# Designing a minibinder against a DUF6876 domain-containing protein

The target is a DUF6876 domain-containing protein.

Target sequence: MTLSKSDLSQFYGTTAYHPWSILFRNMFLTDGAKHVAEEGNAYWLMDAIASHQPDCLKHQMLREIQFWKLERKGNGAVLTCKKDSGHKPTVRQEIEFTDFPLDEIALYVAPIDDRRYVIMLPTEN

Starting binder sequence: QEDVRAIIAAFSPEELEALKGRVRGQFAPFFEKAAKGEADEEEAYKAMERRFEELLRRLLKFQ

Structure prediction before any mutation:
Amino acid sequence: MTLSKSDLSQFYGTTAYHPWSILFRNMFLTDGAKHVAEEGNAYWLMDAIASHQPDCLKHQMLREIQFWKLERKGNGAVLTCKKDSGHKPTVRQEIEFTDFPLDEIALYVAPIDDRRYVIMLPTEN
Amino acid sequence: QEDVRAIIAAFSPEELEALKGRVRGQFAPFFEKAAKGEADEEEAYKAMERRFEELLRRLLKFQ
């Protein structure tokens, strides 16, 4: 599996909202997010983001948009979620081990409707 | 044991297998390295167990 930064720039919108897990029935991926999950062997990252949603959605700003970032640190990574670029992270999770192929990646989460949310690349917002 | 009953009540067998499959898939590259002598197999198993338990506890919050 091979993921590059240039691949990410190709995604501007999406053709569909893709389910990926019966564990997270209210969560979907755009075309770009699905590409990351498949080519980066990173469905675990989508699972991690989805798993935090009960905590995230207690915050009004995070029901409108969420700014996720994964940054490689040593053999692992740090996953954060912010309400806005100027805020401290509302979520910070250390990832013990990953072979994620990029030094960092940004993902957004936004509502599709009252109950459903989508993970997307920033360029697809 | 109380956690196990809550898990059984909260999840179908299909959902539990999906969780196990996803965690195993996350760690497959780590086990591949261990097979080559490039990583510690025991640490891979321990990390995988911690990840499974972490996800399980978070998924109970959806209930």

All structures and outcomes here are computed predictions, and none has been confirmed by experiment.

## Binder helix 2

Q: The first trial is R22N+Q26F. Binder R22 forms a salt bridge with target D47, packs against Y43 and hydrogen-bonds to the W20 backbone, while binder Q26 rests on target W44. Would this variant be predicted to bind less well than the start?

A: Yes, far less well, and it cannot be placed on the target with confidence. Either edit could be responsible. The starting design remains the template, the best design so far, on which the next edits are made.

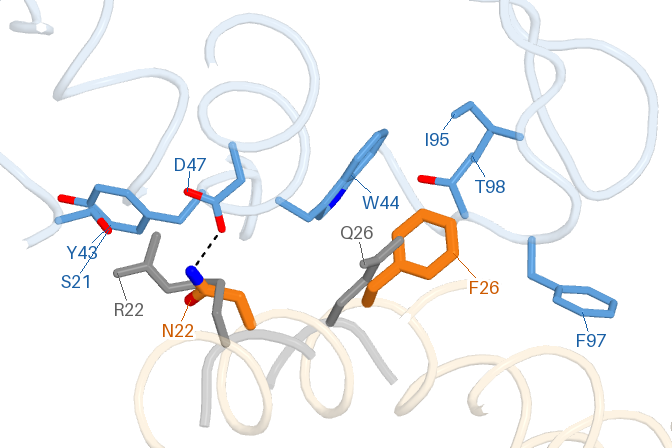
R22N+Q26F near target Y43, W44, D47 and F97, with old side chains in gray, new ones in orange and target residues in blue. The close-ups each come from a single predicted structure, whose polar contacts are dashed; the text follows the consensus of the predictions, so the two can differ.

Q: R22M+F30M replaces the same arginine and binder F30, which lies against target F97. Should I expect binding to stay intact or change?

A: Expect a change for the worse, so the template stays. Binder M22 touches target D47 without a salt bridge, and M30 still meets target F97. Placing a nonpolar group beside an acid may be costly, as may losing an aromatic pairing, but the trial cannot separate them.

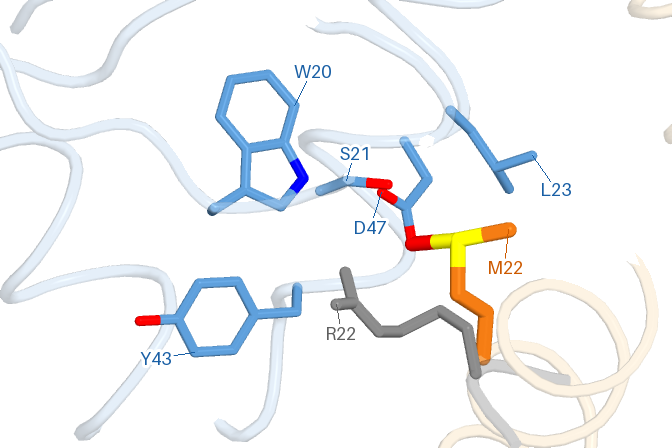
R22M beside target W20, Y43 and D47.

Q: Binder E15 leans on target L23. Does E15K weaken or strengthen the predicted grip?

A: It weakens it, and the edit is dropped. No reliable bound arrangement emerges to explain why, though lysine might be repelled by nearby target R25.

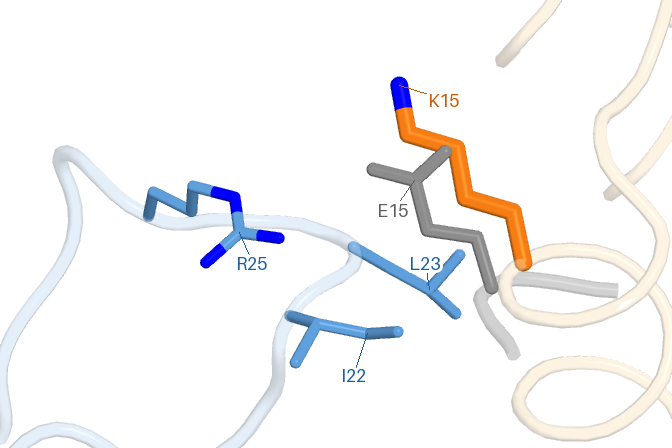
E15K beside target I22, L23 and R25.

## Around the target's loop from E96 to D99

Q: Binder A47, in helix 3, only grazes target E96. Is predicted binding up, down or flat after A47L?

A: Flat, so the template stays. Leucine packs against target E96, and binder R51 gains a salt bridge to it. Losses elsewhere, including the hydrogen bond from binder E54 to target Q93, may cancel these gains.

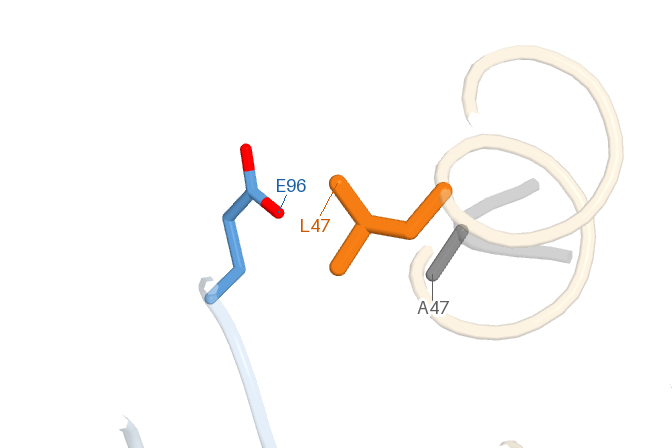
A47L beside target E96.

Q: With A47M at that same lightly touching position, would the modelled binder hold on more firmly?

A: Yes, and A47M enters the template. Methionine also packs against target E96, but the bond from binder E54 to target Q93 survives. Its flexible, unbranched chain may fill the gap with less disturbance than leucine.

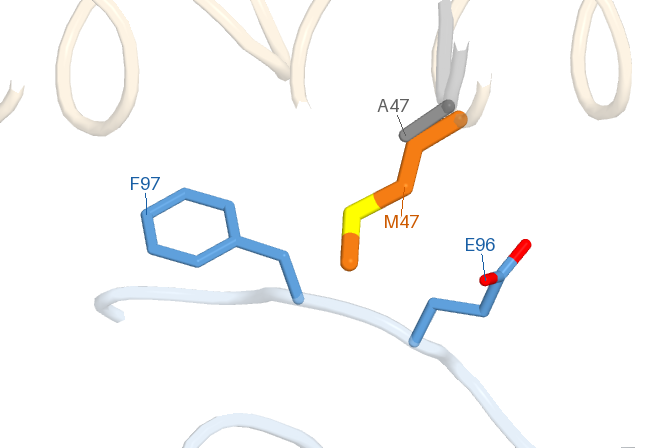
A47M beside target E96 and F97.

Q: Binder G25, in helix 2, just brushes target N41. Would G25R be predicted to bind less well than the template?

A: No, about as well, and it is not kept. Arginine also makes only glancing contact with target N41, so its extra length apparently finds no partner.

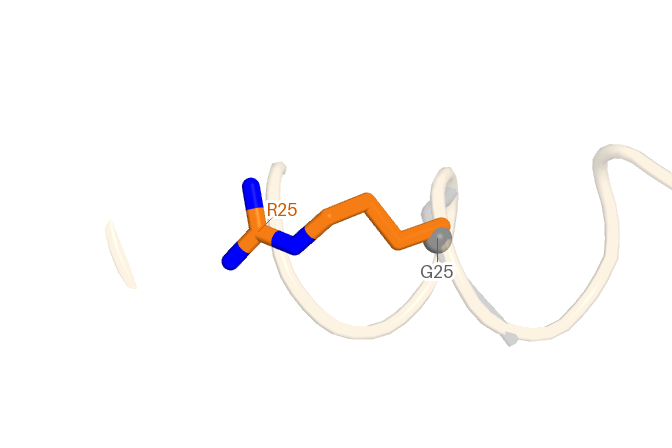
G25R, with no target residue close enough to be drawn.

Q: Binder R50, in helix 3, forms a salt bridge with target E96. Should I expect R50H to leave binding intact or change it?

A: Expect a change for the worse, so R50 stays. Histidine makes no lasting target contact, probably because it is too short, and too seldom charged, to sustain the bridge.

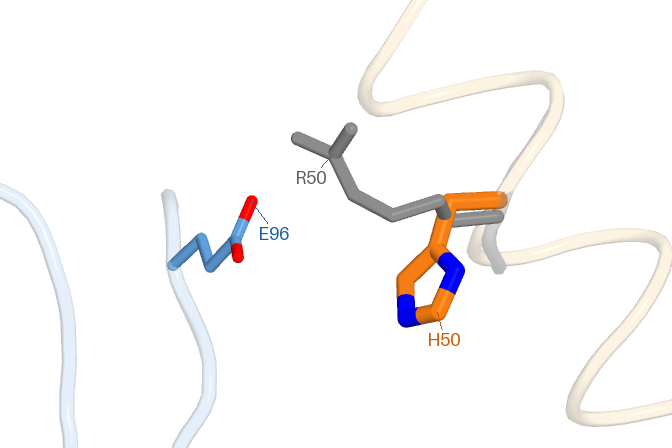
R50H beside target E96.

Q: Binder R22 pairs with target D47, and binder P29, in helix 2, sits against target F97 and D99. Does R22Q+P29F weaken or strengthen the computed grip?

A: It weakens it greatly, and both edits are dropped. Q22 touches target D47, and F29 spreads across target F97, T98 and D99. However, the binder shifts, parting its Q26 from target W44 and breaking its R50 bridge to target E96. That displacement may explain the loss, though neither edit can be singled out.

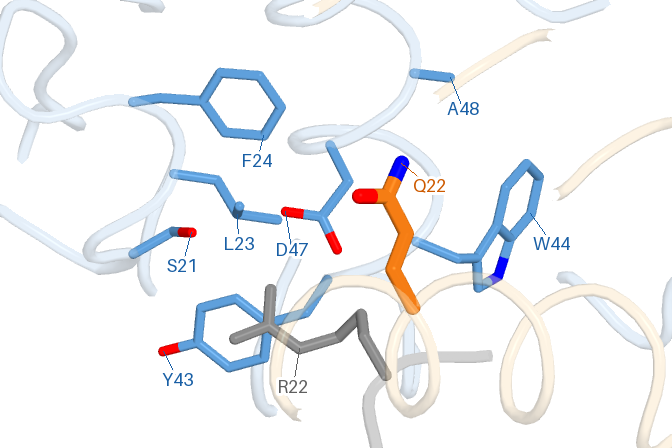
R22Q beside target Y43, W44 and D47.

Q: P29M alone replaces that proline against target F97 and D99. Is predicted binding up, down or flat?

A: Flat, so proline stays. M29 touches target D99 and gains a backbone hydrogen bond with it but leaves target F97, plausibly an even trade.

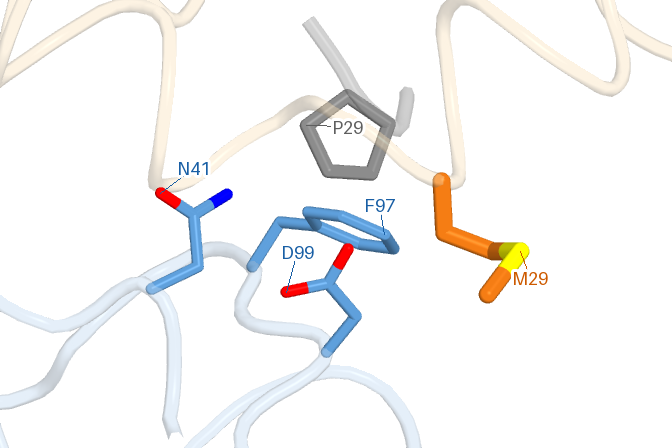
P29M beside target N41, F97 and D99.

## Binder helix 3 and its neighbor, helix 2

Q: Binder F62, at the end of helix 3, nestles against target F24, S51 and P54. With F62W, would the modelled binder hold on more firmly?

A: Yes, and F62W joins the template. Tryptophan keeps target F24 and P54 and also reaches M27. Its larger ring probably fills this mostly nonpolar patch more completely.

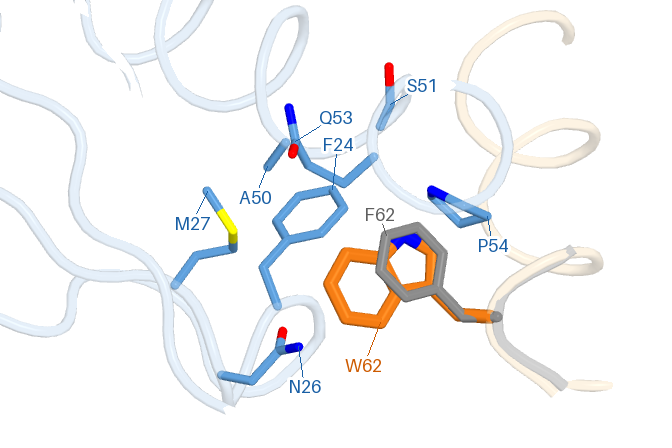
F62W among target F24, M27, A50 and P54.

Q: Binder R51, in helix 3, skims target W44, D47, A48 and Q93. Would R51M be predicted to bind less well than the template?

A: No, about as well, and it is set aside. Methionine gains nonpolar contact with target I95, perhaps offset by the loss of the bond from binder E54 to target Q93.

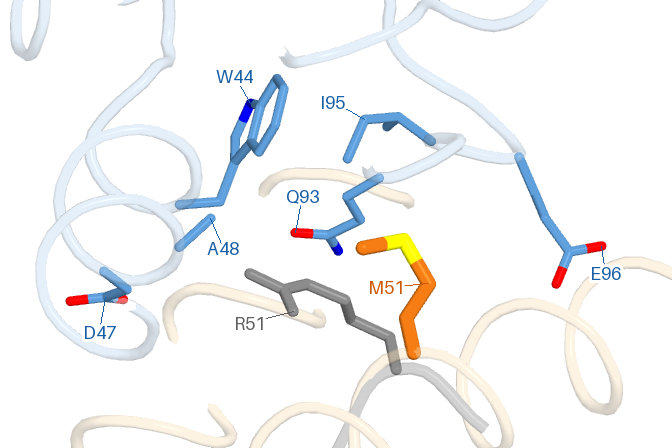
R51M near target W44, Q93 and I95.

Q: Binder P29 touches target F97 and D99, while binder L59, in helix 3, touches target L23 and F24. Should I expect P29I+L59F to leave binding intact or change it?

A: Expect a large change for the worse, so neither is kept. I29 contacts target D99, and F59 retains the leucine's partners, but binder R58 loses its hydrogen bond to target H52. The bulkier ring may crowd the interface, although the isoleucine could also be responsible.

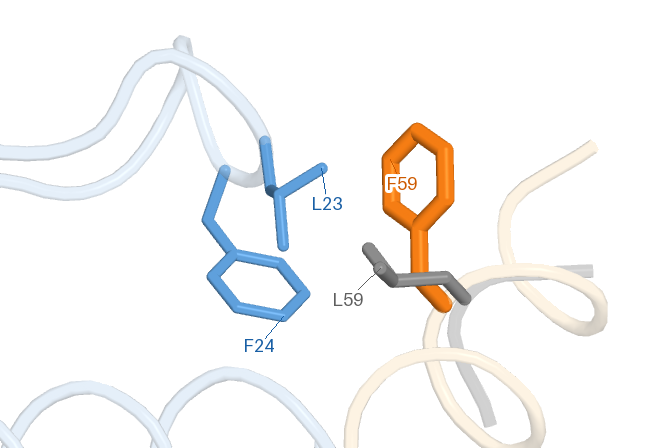
L59F beside target L23 and F24.

Q: Binder R22 now lies against target W20 and Y43, hydrogen-bonds to S21 and forms a salt bridge with D47. With R22S, would the modelled binder hold on more firmly?

A: Yes, and R22S is carried forward. Serine trades those contacts for a hydrogen bond to target D47, while binder W62 gains one to the backbone of target A50. A small polar residue may let the helices settle better. The earlier losses involving position 22 therefore do not show that its salt bridge is essential.

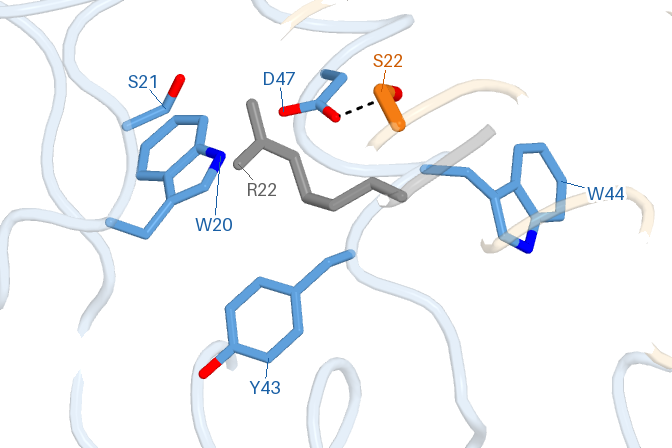
R22S beside target W20, S21, Y43 and D47.

Q: Binder K61, in helix 3, packs against target P54 and D55 and forms a salt bridge with the latter. Is predicted binding up, down or flat after K61R?

A: Down, so lysine stays. Arginine keeps the bridge but loses the packing, suggesting that shape matters here as well as charge.

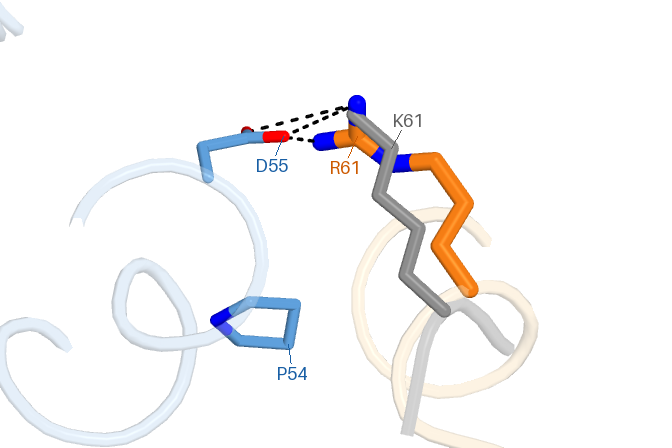
K61R beside target P54 and D55.

Q: P29G removes the binder ring that rests on target F97 and D99. Would the modelled binder hold on more firmly?

A: No, about as firmly as before, and the template stays. Glycine hardly reaches either residue, which suggests that the proline's contacts contribute little.

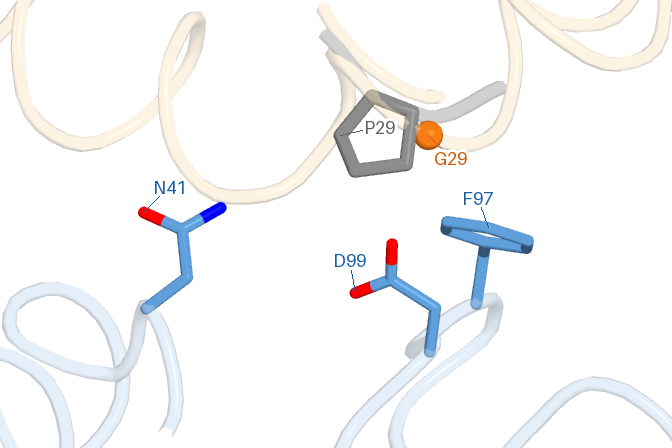
P29G near target N41, F97 and D99.

## Around target L23 and D47, and the binder's loop

Q: Binder E15 touches target L23, and binder L59 touches target L23 and F24. Would E15Q+L59A be predicted to bind less well than the template?

A: No, it is predicted to bind better, and both edits are kept. Q15 stays on target L23, A59 only grazes target F24, and binder F11 and L19 close in on target L23. Less bulk at 59 may make room, or a neutral residue at 15 may suit this nonpolar spot, but neither edit is tested alone.

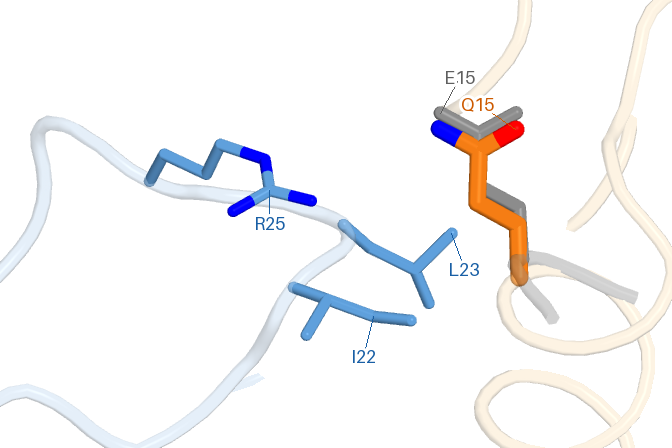
E15Q beside target I22, L23 and R25.

Q: Binder L55, in helix 3, has only slight contact with target D47 and S51. Should I expect L55K to leave binding intact or change it?

A: Expect a change, much for the worse, so leucine stays. Lysine hydrogen-bonds to the backbone of target W44, but binder S22 loses packing on target D47 and binder Q26 loses its bond to the target F97 backbone. Burying a charge here may cost more than the new bond returns.

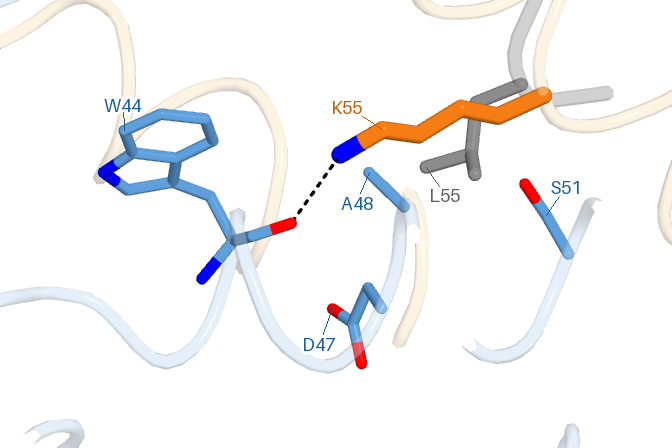
L55K near target W44, D47 and S51.

Q: Binder A18, in helix 2, rests on target L23, while binder F52, in helix 3, has no consistent target contact. Does A18E+F52V weaken or strengthen the predicted grip?

A: It weakens it sharply, and the pair is dropped. E18 hydrogen-bonds to target S21 and the I22 backbone, while V52 still finds no steady partner. Lost nonpolar contact with target L23, or looser packing within the binder, could outweigh the new bonds.

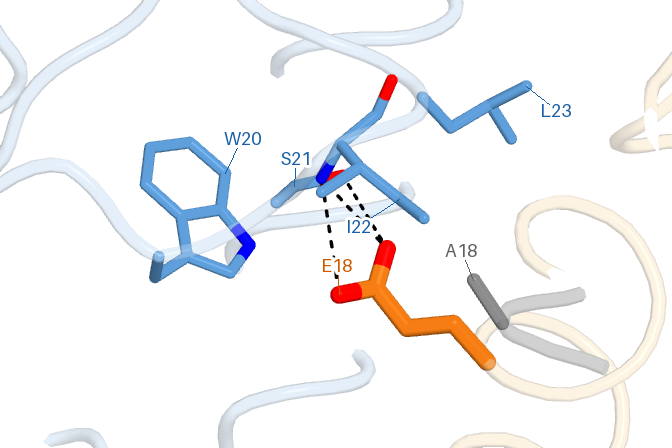
A18E beside target S21, I22 and L23.

Q: Binder S12 sits in a loop with no persistent target contact. Is predicted binding up, down or flat after S12T?

A: Flat, and the template stays. Threonine does not engage the target either, so its added methyl group probably matters little.

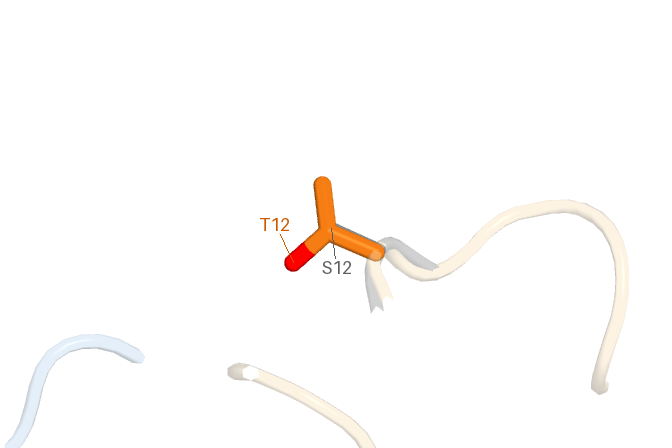
S12T, with no target residue close enough to be drawn.

## The whole interface

The best design carries E15Q+R22S+A47M+L59A+F62W. It is predicted to bind far better than the start, with a confidently modelled interface.

Final binder sequence: QEDVRAIIAAFSPEQLEALKGSVRGQFAPFFEKAAKGEADEEEAYKMMERRFEELLRRALKWQ

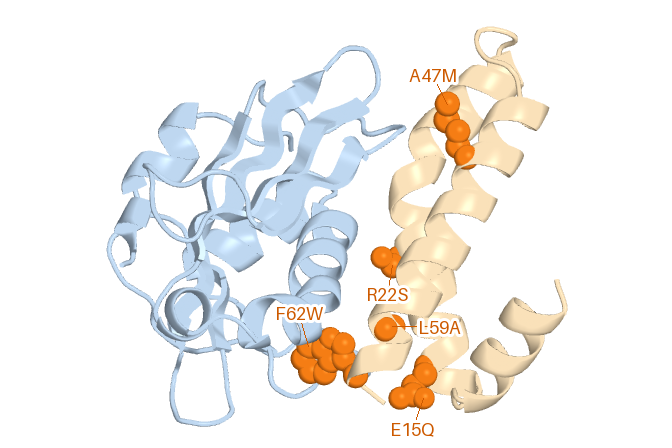
The final complex, with the target in pale blue, the binder in pale orange and side chains that differ from the start as orange spheres.

In the modelled complex, binder F11, Q15, A18 and L19 surround target L23, binder F27 and F30 meet target F97, and binder Q26 rests on target W44. Binder E54 and R58 add hydrogen bonds to target Q93 and H52, respectively.

Within that frame, the predictions favor a small hydrogen-bonding serine at 22 for target D47, a flexible methionine at 47 against target E96, and a large tryptophan at 62 for target F24, M27 and P54. They also favor neutral Q15 together with small A59, and keeping the binder's positive R50 and K61 opposite target E96 and D55. The single edits at binder positions 12, 25, 29 and 51 make little predicted difference.

The predictions argue against lysine at 15 or 55, histidine at 50 and arginine at 61. They also disfavor R22N+Q26F, R22M+F30M, R22Q+P29F, P29I+L59F and A18E+F52V, though that evidence applies to each pair as a whole.